Scientist: A methionine sits in a loop of this metal-sensitive transcriptional repressor, and the starting nanobody gathers its side chains around it.

The target sequence is: MKSREHSKEEYDKLIHRLNRIEGQIRGIRGMLEKNAPCPDIIVQTSAVNAALNSFNRELLSGYIRTCVSCGMLRGNDEAVEKLMTALQKTMK

The starting nanobody is: QVQLQESGGGLVQAGGSLRLSCAASERTLNKYIIGWFRQAPGREREFLAQINWSSGKTYYAESVKDRTTISRDNAKNTVYLEMNNLNADDTGIYFCAAVLRDPGPKDWGKFYWGQGTQVTVSS

Here is the predicted structure of the unmutated complex.
Amino acid sequence: MKSREHSKEEYDKLIHRLNRIEGQIRGIRGMLEKNAPCPDIIVQTSAVNAALNSFNRELLSGYIRTCVSCGMLRGNDEAVEKLMTALQKTMK
Amino acid sequence: QVQLQESGGGLVQAGGSLRLSCAASERTLNKYIIGWFRQAPGREREFLAQINWSSGKTYYAESVKDRTTISRDNAKNTVYLEMNNLNADDTGIYFCAAVLRDPGPKDWGKFYWGQGTQVTVSS
């Protein structure tokens, strides 16, 4: 069975998501510096949380796709178990 | 990163055996699963066998498992493929490949292929 190489596009999308989150965090800091109302700040922190959860889902999806498309990762149960444990902790 | 070089191919009589070698450039293969594939003319590359370098755990394609052995030599940084009872259907280019056992996103789906070695089985 032949496996496919990971696309640079998928990697770049992950980086772009993090760049966006960095901008959002800088925005929150700016709101604090300008003494923005607490509810407005909380709305923005909630958006960052959602963006991080979305990023985690993309990481998991890409890793699973790699396992499925690459026959030589078959039976790598230890790595999959480690990932599932980490995901469960972040989803609490 | 890891570079692989196959050797040991050539002309073999039907019913005979082959022993291929895959020498790796990196000193430590602990992070890798190493495997063998083959490609007959006009056909897609076919998985044969793999070995987890660190654990020694092996996995074989069902079609060849009864006559095929994959093994490693840590001192020589080399993986071997032995196959017995060869027939004409075993003719093709044999490739070794490496993948990271636990890849990060930059390495998802990334295979490090050798250049291949020709095996020809004559009747």

Numbering runs sequentially along each chain, with no antibody scheme. How do the two meet?

Colleague: That methionine is the target's Met72, surrounded by the nanobody's Ile33, Phe37, Phe47, Gln50, Val99 and Phe111. The nanobody's CDR3 loop also reaches the target's helices. Every structure here, and whether each change helps or hurts binding, comes from computation and has no experimental confirmation.

Scientist: Each step mutates the parent sequence, meaning the best nanobody so far. What does Lys57Ile + Asp102Trp + Trp108Arg do?

Colleague: It is predicted to diminish binding, and no reliable complex emerges. In the parent, CDR2's Lys57 only grazes the target. In CDR3, Asp102 forms a salt bridge with the target's Lys82, and Trp108 lies against its Leu14, Leu59, Gly62, Tyr63 and Thr66. Removing the ion pair or charging that largely nonpolar patch could each be costly.

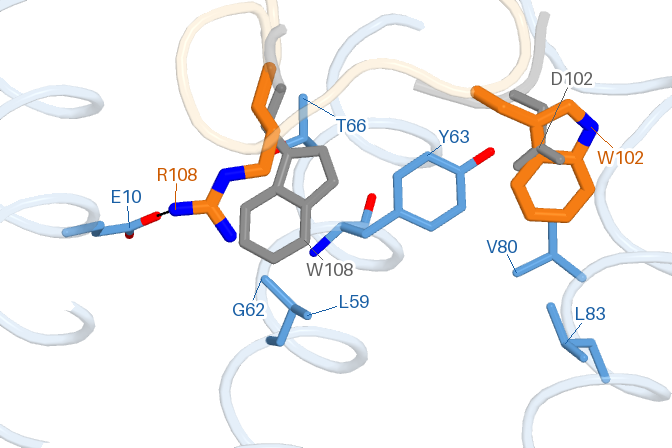
Trp108Arg and Asp102Trp near the target's Leu59, Tyr63 and Leu83, with old side chains gray, new ones orange and target residues blue. These views use one predicted model apiece and draw its polar contacts as dashes; the discussion ignores those that don't recur across predictions.

Scientist: How about Trp108His + Lys110Thr, both in CDR3?

Colleague: The predicted effect is negative, again without a trustworthy pose. Lys110 merely brushes the target's Arg4, so I suspect position 108, where histidine is smaller and more polar than tryptophan, but neither mutation is isolated.

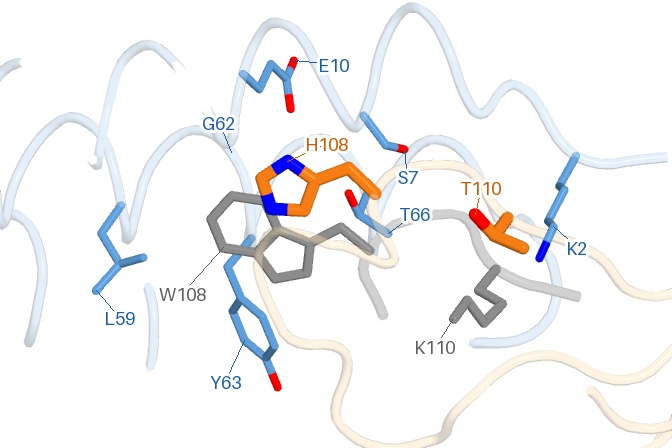
Trp108His and Lys110Thr with the target's Lys2, Leu59, Tyr63 and Thr66.

Scientist: And Tyr59Asp + Leu100Lys + Lys110Glu?

Colleague: Predicted binding stays about the same, so the parent stands. In CDR2, Asp59 replaces tyrosine's hydrogen bond and packing with a salt bridge to the same target residue, Arg74. Glu110 pairs with the target's Arg4, while CDR3 position 100 still hardly reaches its Leu73. Exposed salt bridges compete with water, which may explain the lack of net gain.

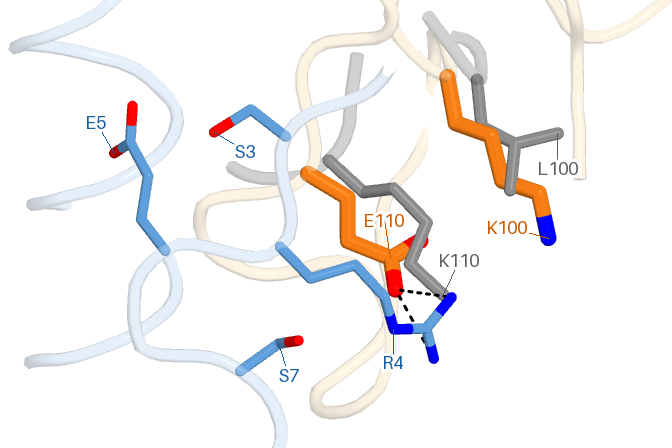
Lys110Glu and Leu100Lys with the target's Ser3, Arg4 and Glu5.

Scientist: What comes of Asp102Trp + Pro103Asp + Asp107Gly, all in CDR3?

Colleague: This step is computed to be unfavorable, and the placement becomes uncertain. Asp107 has no lasting target contact, and Pro103 only skims the target's Tyr63 and Thr66. Tryptophan cannot keep the Lys82 salt bridge, and removing proline while adding glycine may also loosen the loop.

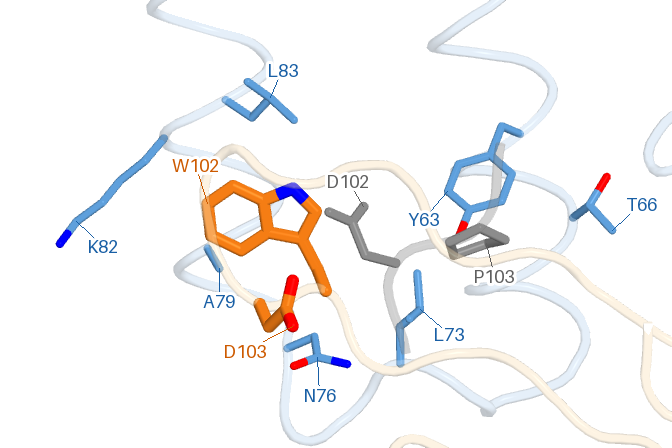
Asp102Trp and Pro103Asp near the target's Tyr63, Thr66 and Lys82.

Scientist: What about Phe111Glu alone?

Colleague: It is predicted to boost binding and joins the parent sequence. The contacts don't explain why. This CDR3 position gives up packing against the target's Cys70 and Met72 for faint contact with Cys70 and the N-terminal Met1, Lys2 and Ser3. The nanobody's Tyr59 also loses its hydrogen bond to the target's Arg74. Possibly an acid suits the positively charged N-terminus.

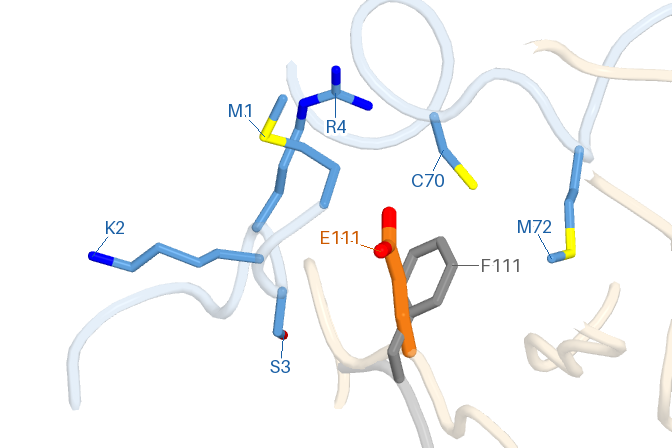
Phe111Glu with the target's Met1 to Arg4, Cys70 and Met72.

Scientist: Does Ile33Met, in CDR1, change anything?

Colleague: The predicted effect is neutral, and it isn't kept. Isoleucine rests against the target's Met72, Leu73 and Asn76, whereas the more flexible methionine only grazes Leu73, Arg74 and Gly75. Close packing here seems dispensable in this parent.

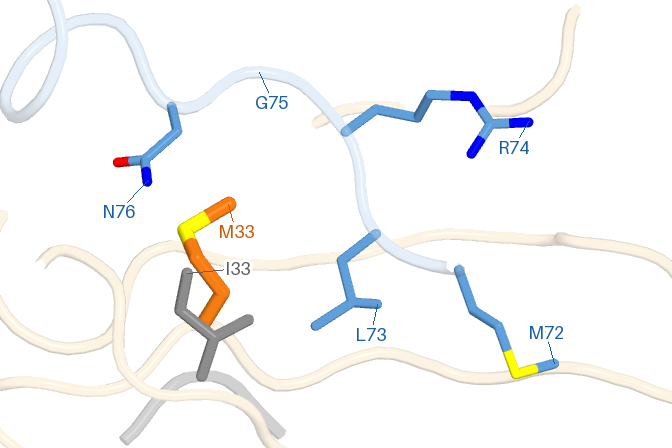
Ile33Met beside the target's loop from Met72 to Asn76.

Scientist: And Arg101Ser, in CDR3?

Colleague: Expected affinity is essentially unchanged, so arginine stays. Either residue hydrogen bonds to the target's Asn76 through its own backbone, which is probably why shortening the side chain matters so little.

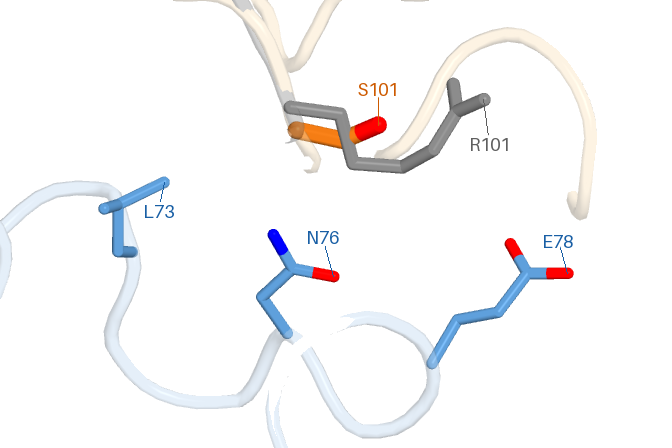
Arg101Ser with the target's Leu73, Asn76 and Glu78.

Scientist: How does Gly35Val + Trp108Ser fare?

Colleague: It is expected to reduce affinity, and yields no dependable complex. Serine is too small to cover the target's Leu59, Gly62, Tyr63 and Thr66 as tryptophan does. Valine also adds bulk in CDR1, where Gly35 just reaches the target's Met72. Either could be responsible.

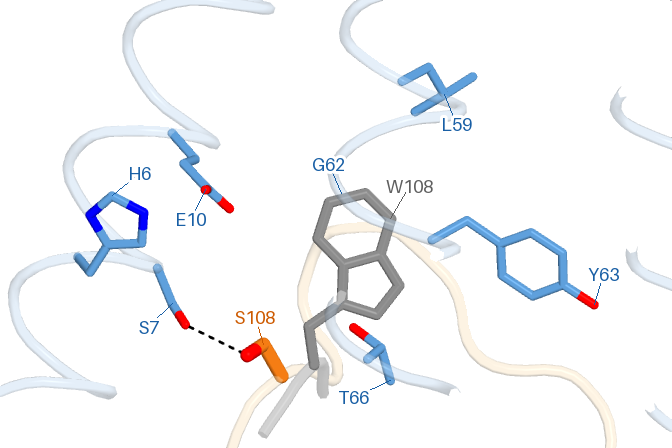
Trp108Ser facing the target's Leu59, Gly62, Tyr63 and Thr66.

Scientist: What happens with Trp108Phe + Gly109Asp?

Colleague: The pair is computed to be favorable, and both enter the parent sequence. Phe108 still covers the target's Leu59, Gly62 and Tyr63, and its backbone hydrogen bonds to His6. Gly109 offers only a backbone bond to the target's Ser3, whereas Asp109 makes a salt bridge with Arg65, leans against Arg4 and bonds through its backbone to Thr66. The nanobody's Pro103 also settles against the helix. An aromatic ring beside a well-placed acid seems to suit this surface, though the credit can't be divided.

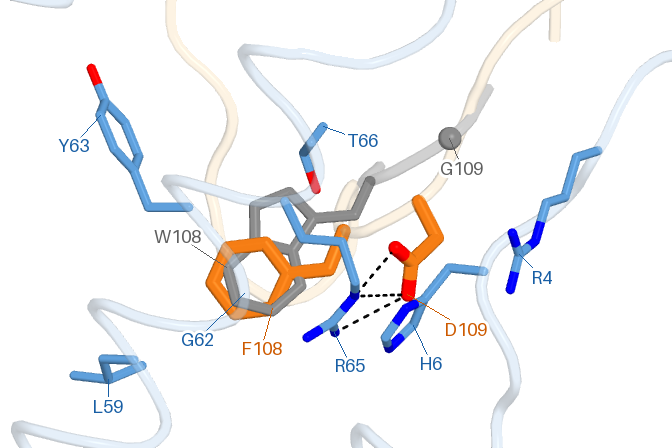
Trp108Phe and Gly109Asp with the target's Arg4, His6, Tyr63, Arg65 and Thr66.

Scientist: Then what of Phe108Arg?

Colleague: The predicted effect is strongly negative, with no credible pose. Here position 108 changes alone. The target's Gly62 has no side chain, leaving room for a flat ring between Leu59 and Tyr63. Arginine would probably bury a charge there, and the result fits the earlier setbacks involving polar residues at this position.

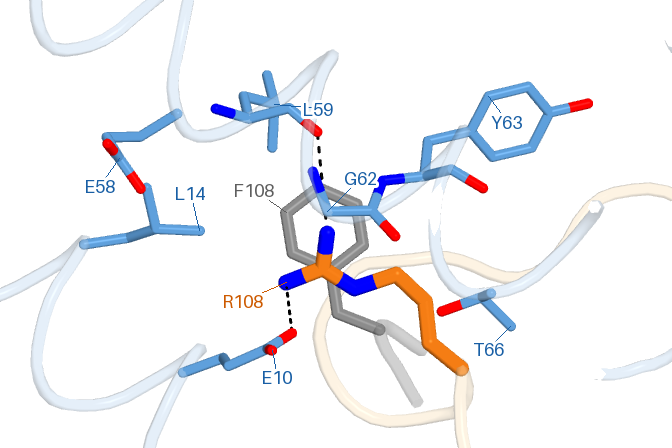
Phe108Arg against the target's Leu59, Gly62 and Tyr63.

Scientist: Back in CDR2, what does Tyr59Asn do?

Colleague: It is predicted to diminish binding. Tyrosine lies along the target's Arg74, while asparagine holds no stable contact. The nanobody shifts, and its Gln50 moves its hydrogen bond from the backbone of the target's Arg74 to that of Leu73. Aspartate was tolerated in an earlier combination, so this position may need either a ring or a negative charge to engage the arginine.

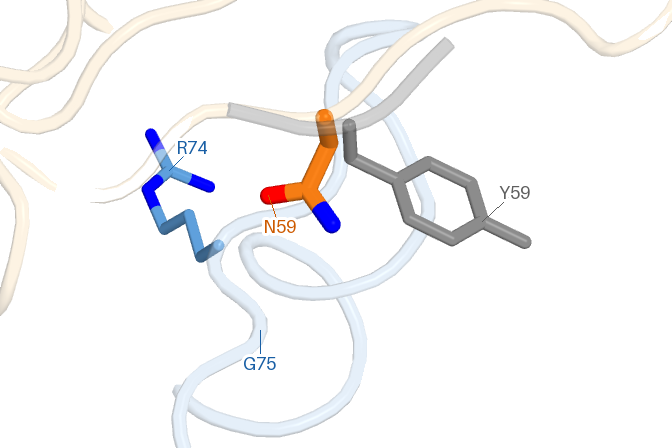
Tyr59Asn beside the target's Arg74 and Gly75.

Scientist: And Ile33His + Gln50Ser + Asp109Glu?

Colleague: That is computed to be unfavorable. His33 turns packing against the target's Asn76 into a hydrogen bond, but in CDR2 the short Ser50 loses the bond to the Arg74 backbone and scarcely reaches Met72. Glu109 keeps its backbone bond to the target's Thr66, yet loses the Arg65 salt bridge and approaches the like-charged Glu10. Side-chain length may matter at both 50 and 109.

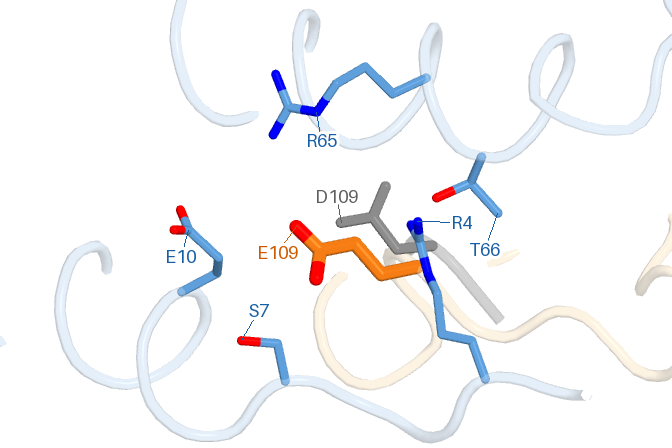
Asp109Glu among the target's Arg4, Glu10, Arg65 and Thr66.

Scientist: What is the outcome for Pro103Arg + Lys110Asp?

Colleague: It is expected to reduce affinity sharply. Pro103 nestles against the target's Tyr63, Thr66 and Cys67, while arginine retains only Thr66, adding a hydrogen bond. Asp110 trades packing against the target's Glu5 and His6 for a salt bridge with Arg4, and framework contacts with the target's Met1 disappear. An acid at 110 was tolerated in an earlier combination, so I lean toward the lost proline as the cause, without proof.

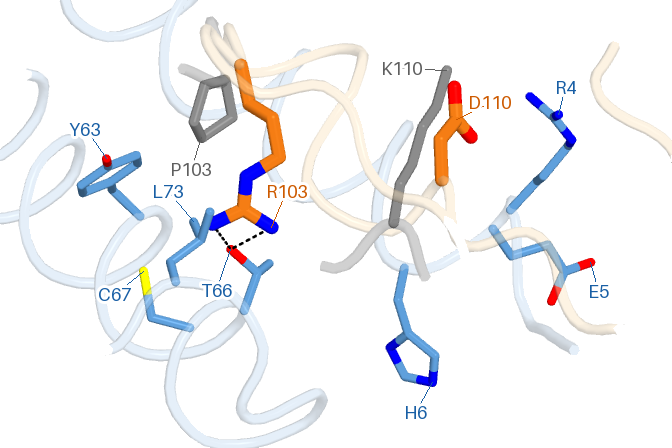
Pro103Arg and Lys110Asp with the target's Arg4, Glu5, Tyr63, Thr66 and Cys67.

Scientist: How about Asp102Asn?

Colleague: It is computed to make little difference, and aspartate stays. Asparagine loses the salt bridge to the target's Lys82 but still lies against it and keeps the hydrogen bond to Tyr63. So the earlier tryptophan variants may have suffered more from bulk, or from their companion mutations, than from the missing charge.

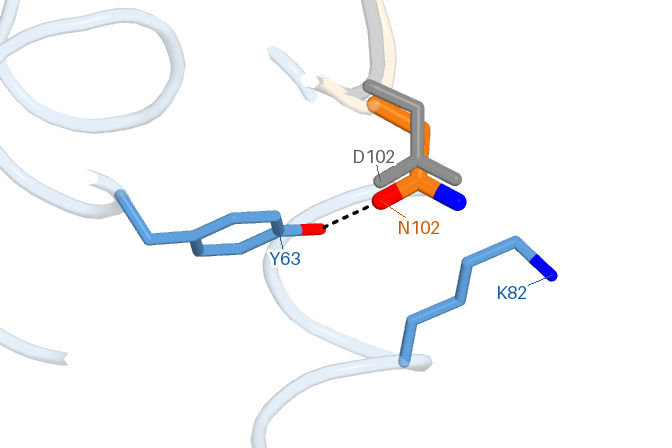
Asp102Asn with the target's Tyr63 and Lys82.

Scientist: And Ala98Asp, at the base of CDR3?

Colleague: It is predicted to diminish binding severely, leaving no convincing pose. Alanine makes only marginal contact with the target's Met72, so lost contacts explain little. A charge in this probably sheltered spot could disturb the loop's footing or the nonpolar surroundings of Met72.

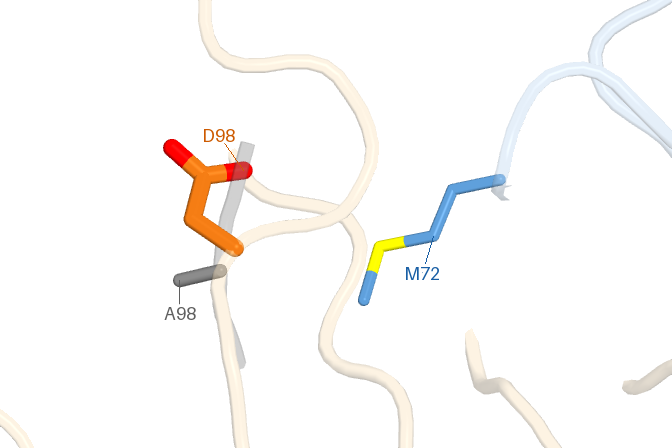
Ala98Asp laid onto the parent's pose, beside the target's Met72.

Scientist: What does Pro105Ile do in the same loop?

Colleague: The predicted effect is negative. Proline touches the target's Leu59, and its backbone hydrogen bonds to His6. Isoleucine instead meets Tyr11 and Leu14, the pose shifts, and the framework lets go of the target's Met1. Both residues are nonpolar, so proline's hold on the loop's shape may be what counts.

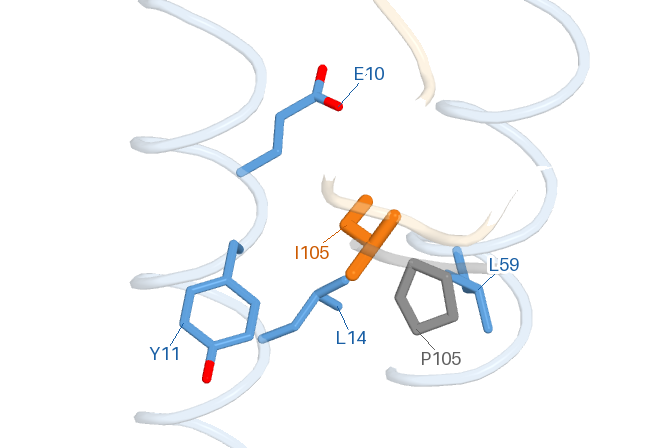
Pro105Ile with the target's Tyr11, Leu14 and Leu59.

Scientist: What about Ile33Met + Leu100Pro + Arg101Ser?

Colleague: It is expected to enhance affinity greatly, and all three pass into the parent sequence. Met33 keeps the target's Asn76 and adds Met72. Pro100 rests against the target's Thr66, where leucine has no consistent contact. Ser101 gives up a salt bridge with the target's Glu78 but retains the backbone bond to Asn76. Elsewhere, the nanobody's Tyr112 gains a hydrogen bond to the target's Glu5. Ile33Met and Arg101Ser were each neutral in an earlier parent, which suggests proline helps by bracing CDR3, but it is never tried alone and the three may cooperate.

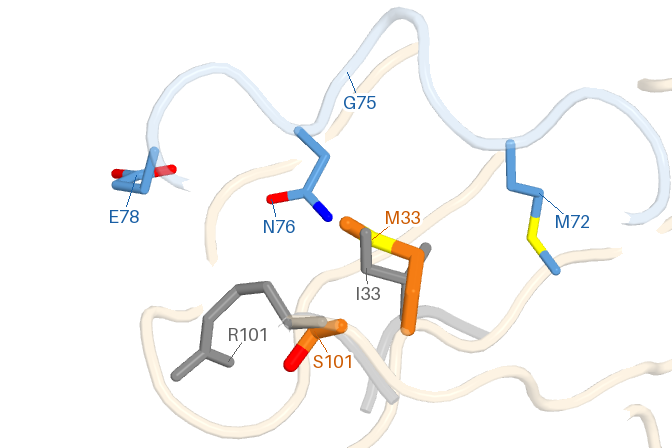
Arg101Ser and Ile33Met with the target's Met72, Asn76 and Glu78.

Scientist: And Gln50Asn + Pro105Leu?

Colleague: This is computed to be highly unfavorable, with no reliable placement. In the parent, Gln50 lies against the target's Met72 and hydrogen bonds to its backbone, which the shorter asparagine may not reach. Leucine removes the proline that sits against the target's Tyr11 and Leu59. Both echo earlier setbacks, but their shares are unknown.

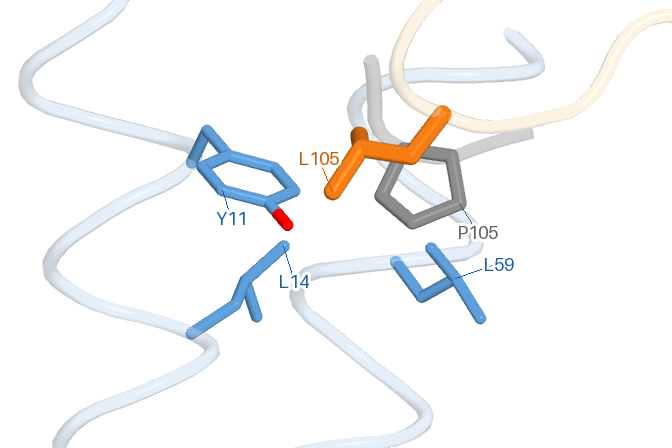
Pro105Leu near the target's Tyr11, Leu14 and Leu59.

Scientist: Which design comes out best overall?

Colleague: The one carrying Ile33Met + Leu100Pro + Arg101Ser + Trp108Phe + Gly109Asp + Phe111Glu. Its predicted binding is far better than the starting nanobody's, and its interface is modelled with confidence. Glu111 now forms a salt bridge with the target's Arg4 and a hydrogen bond to Ser69.

Its sequence is: QVQLQESGGGLVQAGGSLRLSCAASERTLNKYMIGWFRQAPGREREFLAQINWSSGKTYYAESVKDRTTISRDNAKNTVYLEMNNLNADDTGIYFCAAVPSDPGPKDFDKEYWGQGTQVTVSS

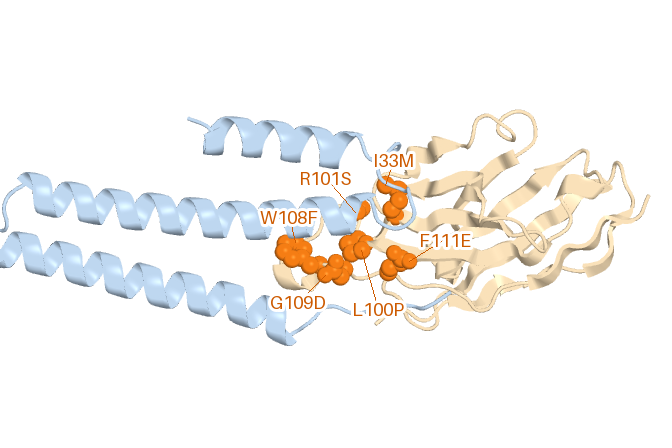
The whole final complex, with the target pale blue, the nanobody pale orange and side chains that differ from the start as orange spheres.

Scientist: So what does this target want from a binder?

Colleague: The predictions favor an aromatic ring at nanobody position 108, over the target's Leu59, Gly62 and Tyr63, with aspartate at 109 for its Arg65 and glutamate at 111 for its Arg4. They favor nonpolar side chains at 33, 37 and 99 around the target's Met72, glutamine at 50 to reach that loop's backbone, and tyrosine at 59 against Arg74. Prolines at 100, 103 and 105 appear to fit CDR3 to the helices, though only 105 is tested alone. Position 101 works through its backbone, and 102 accepts aspartate or asparagine.

They argue against arginine at 108, aspartate at 98, asparagine at 59 and replacing Pro105. Less certainly, they disfavor other polar residues at 108, shortening 50, lengthening 109 and adding bulk at 102. On this surface, a new salt bridge is no guarantee of better predicted binding.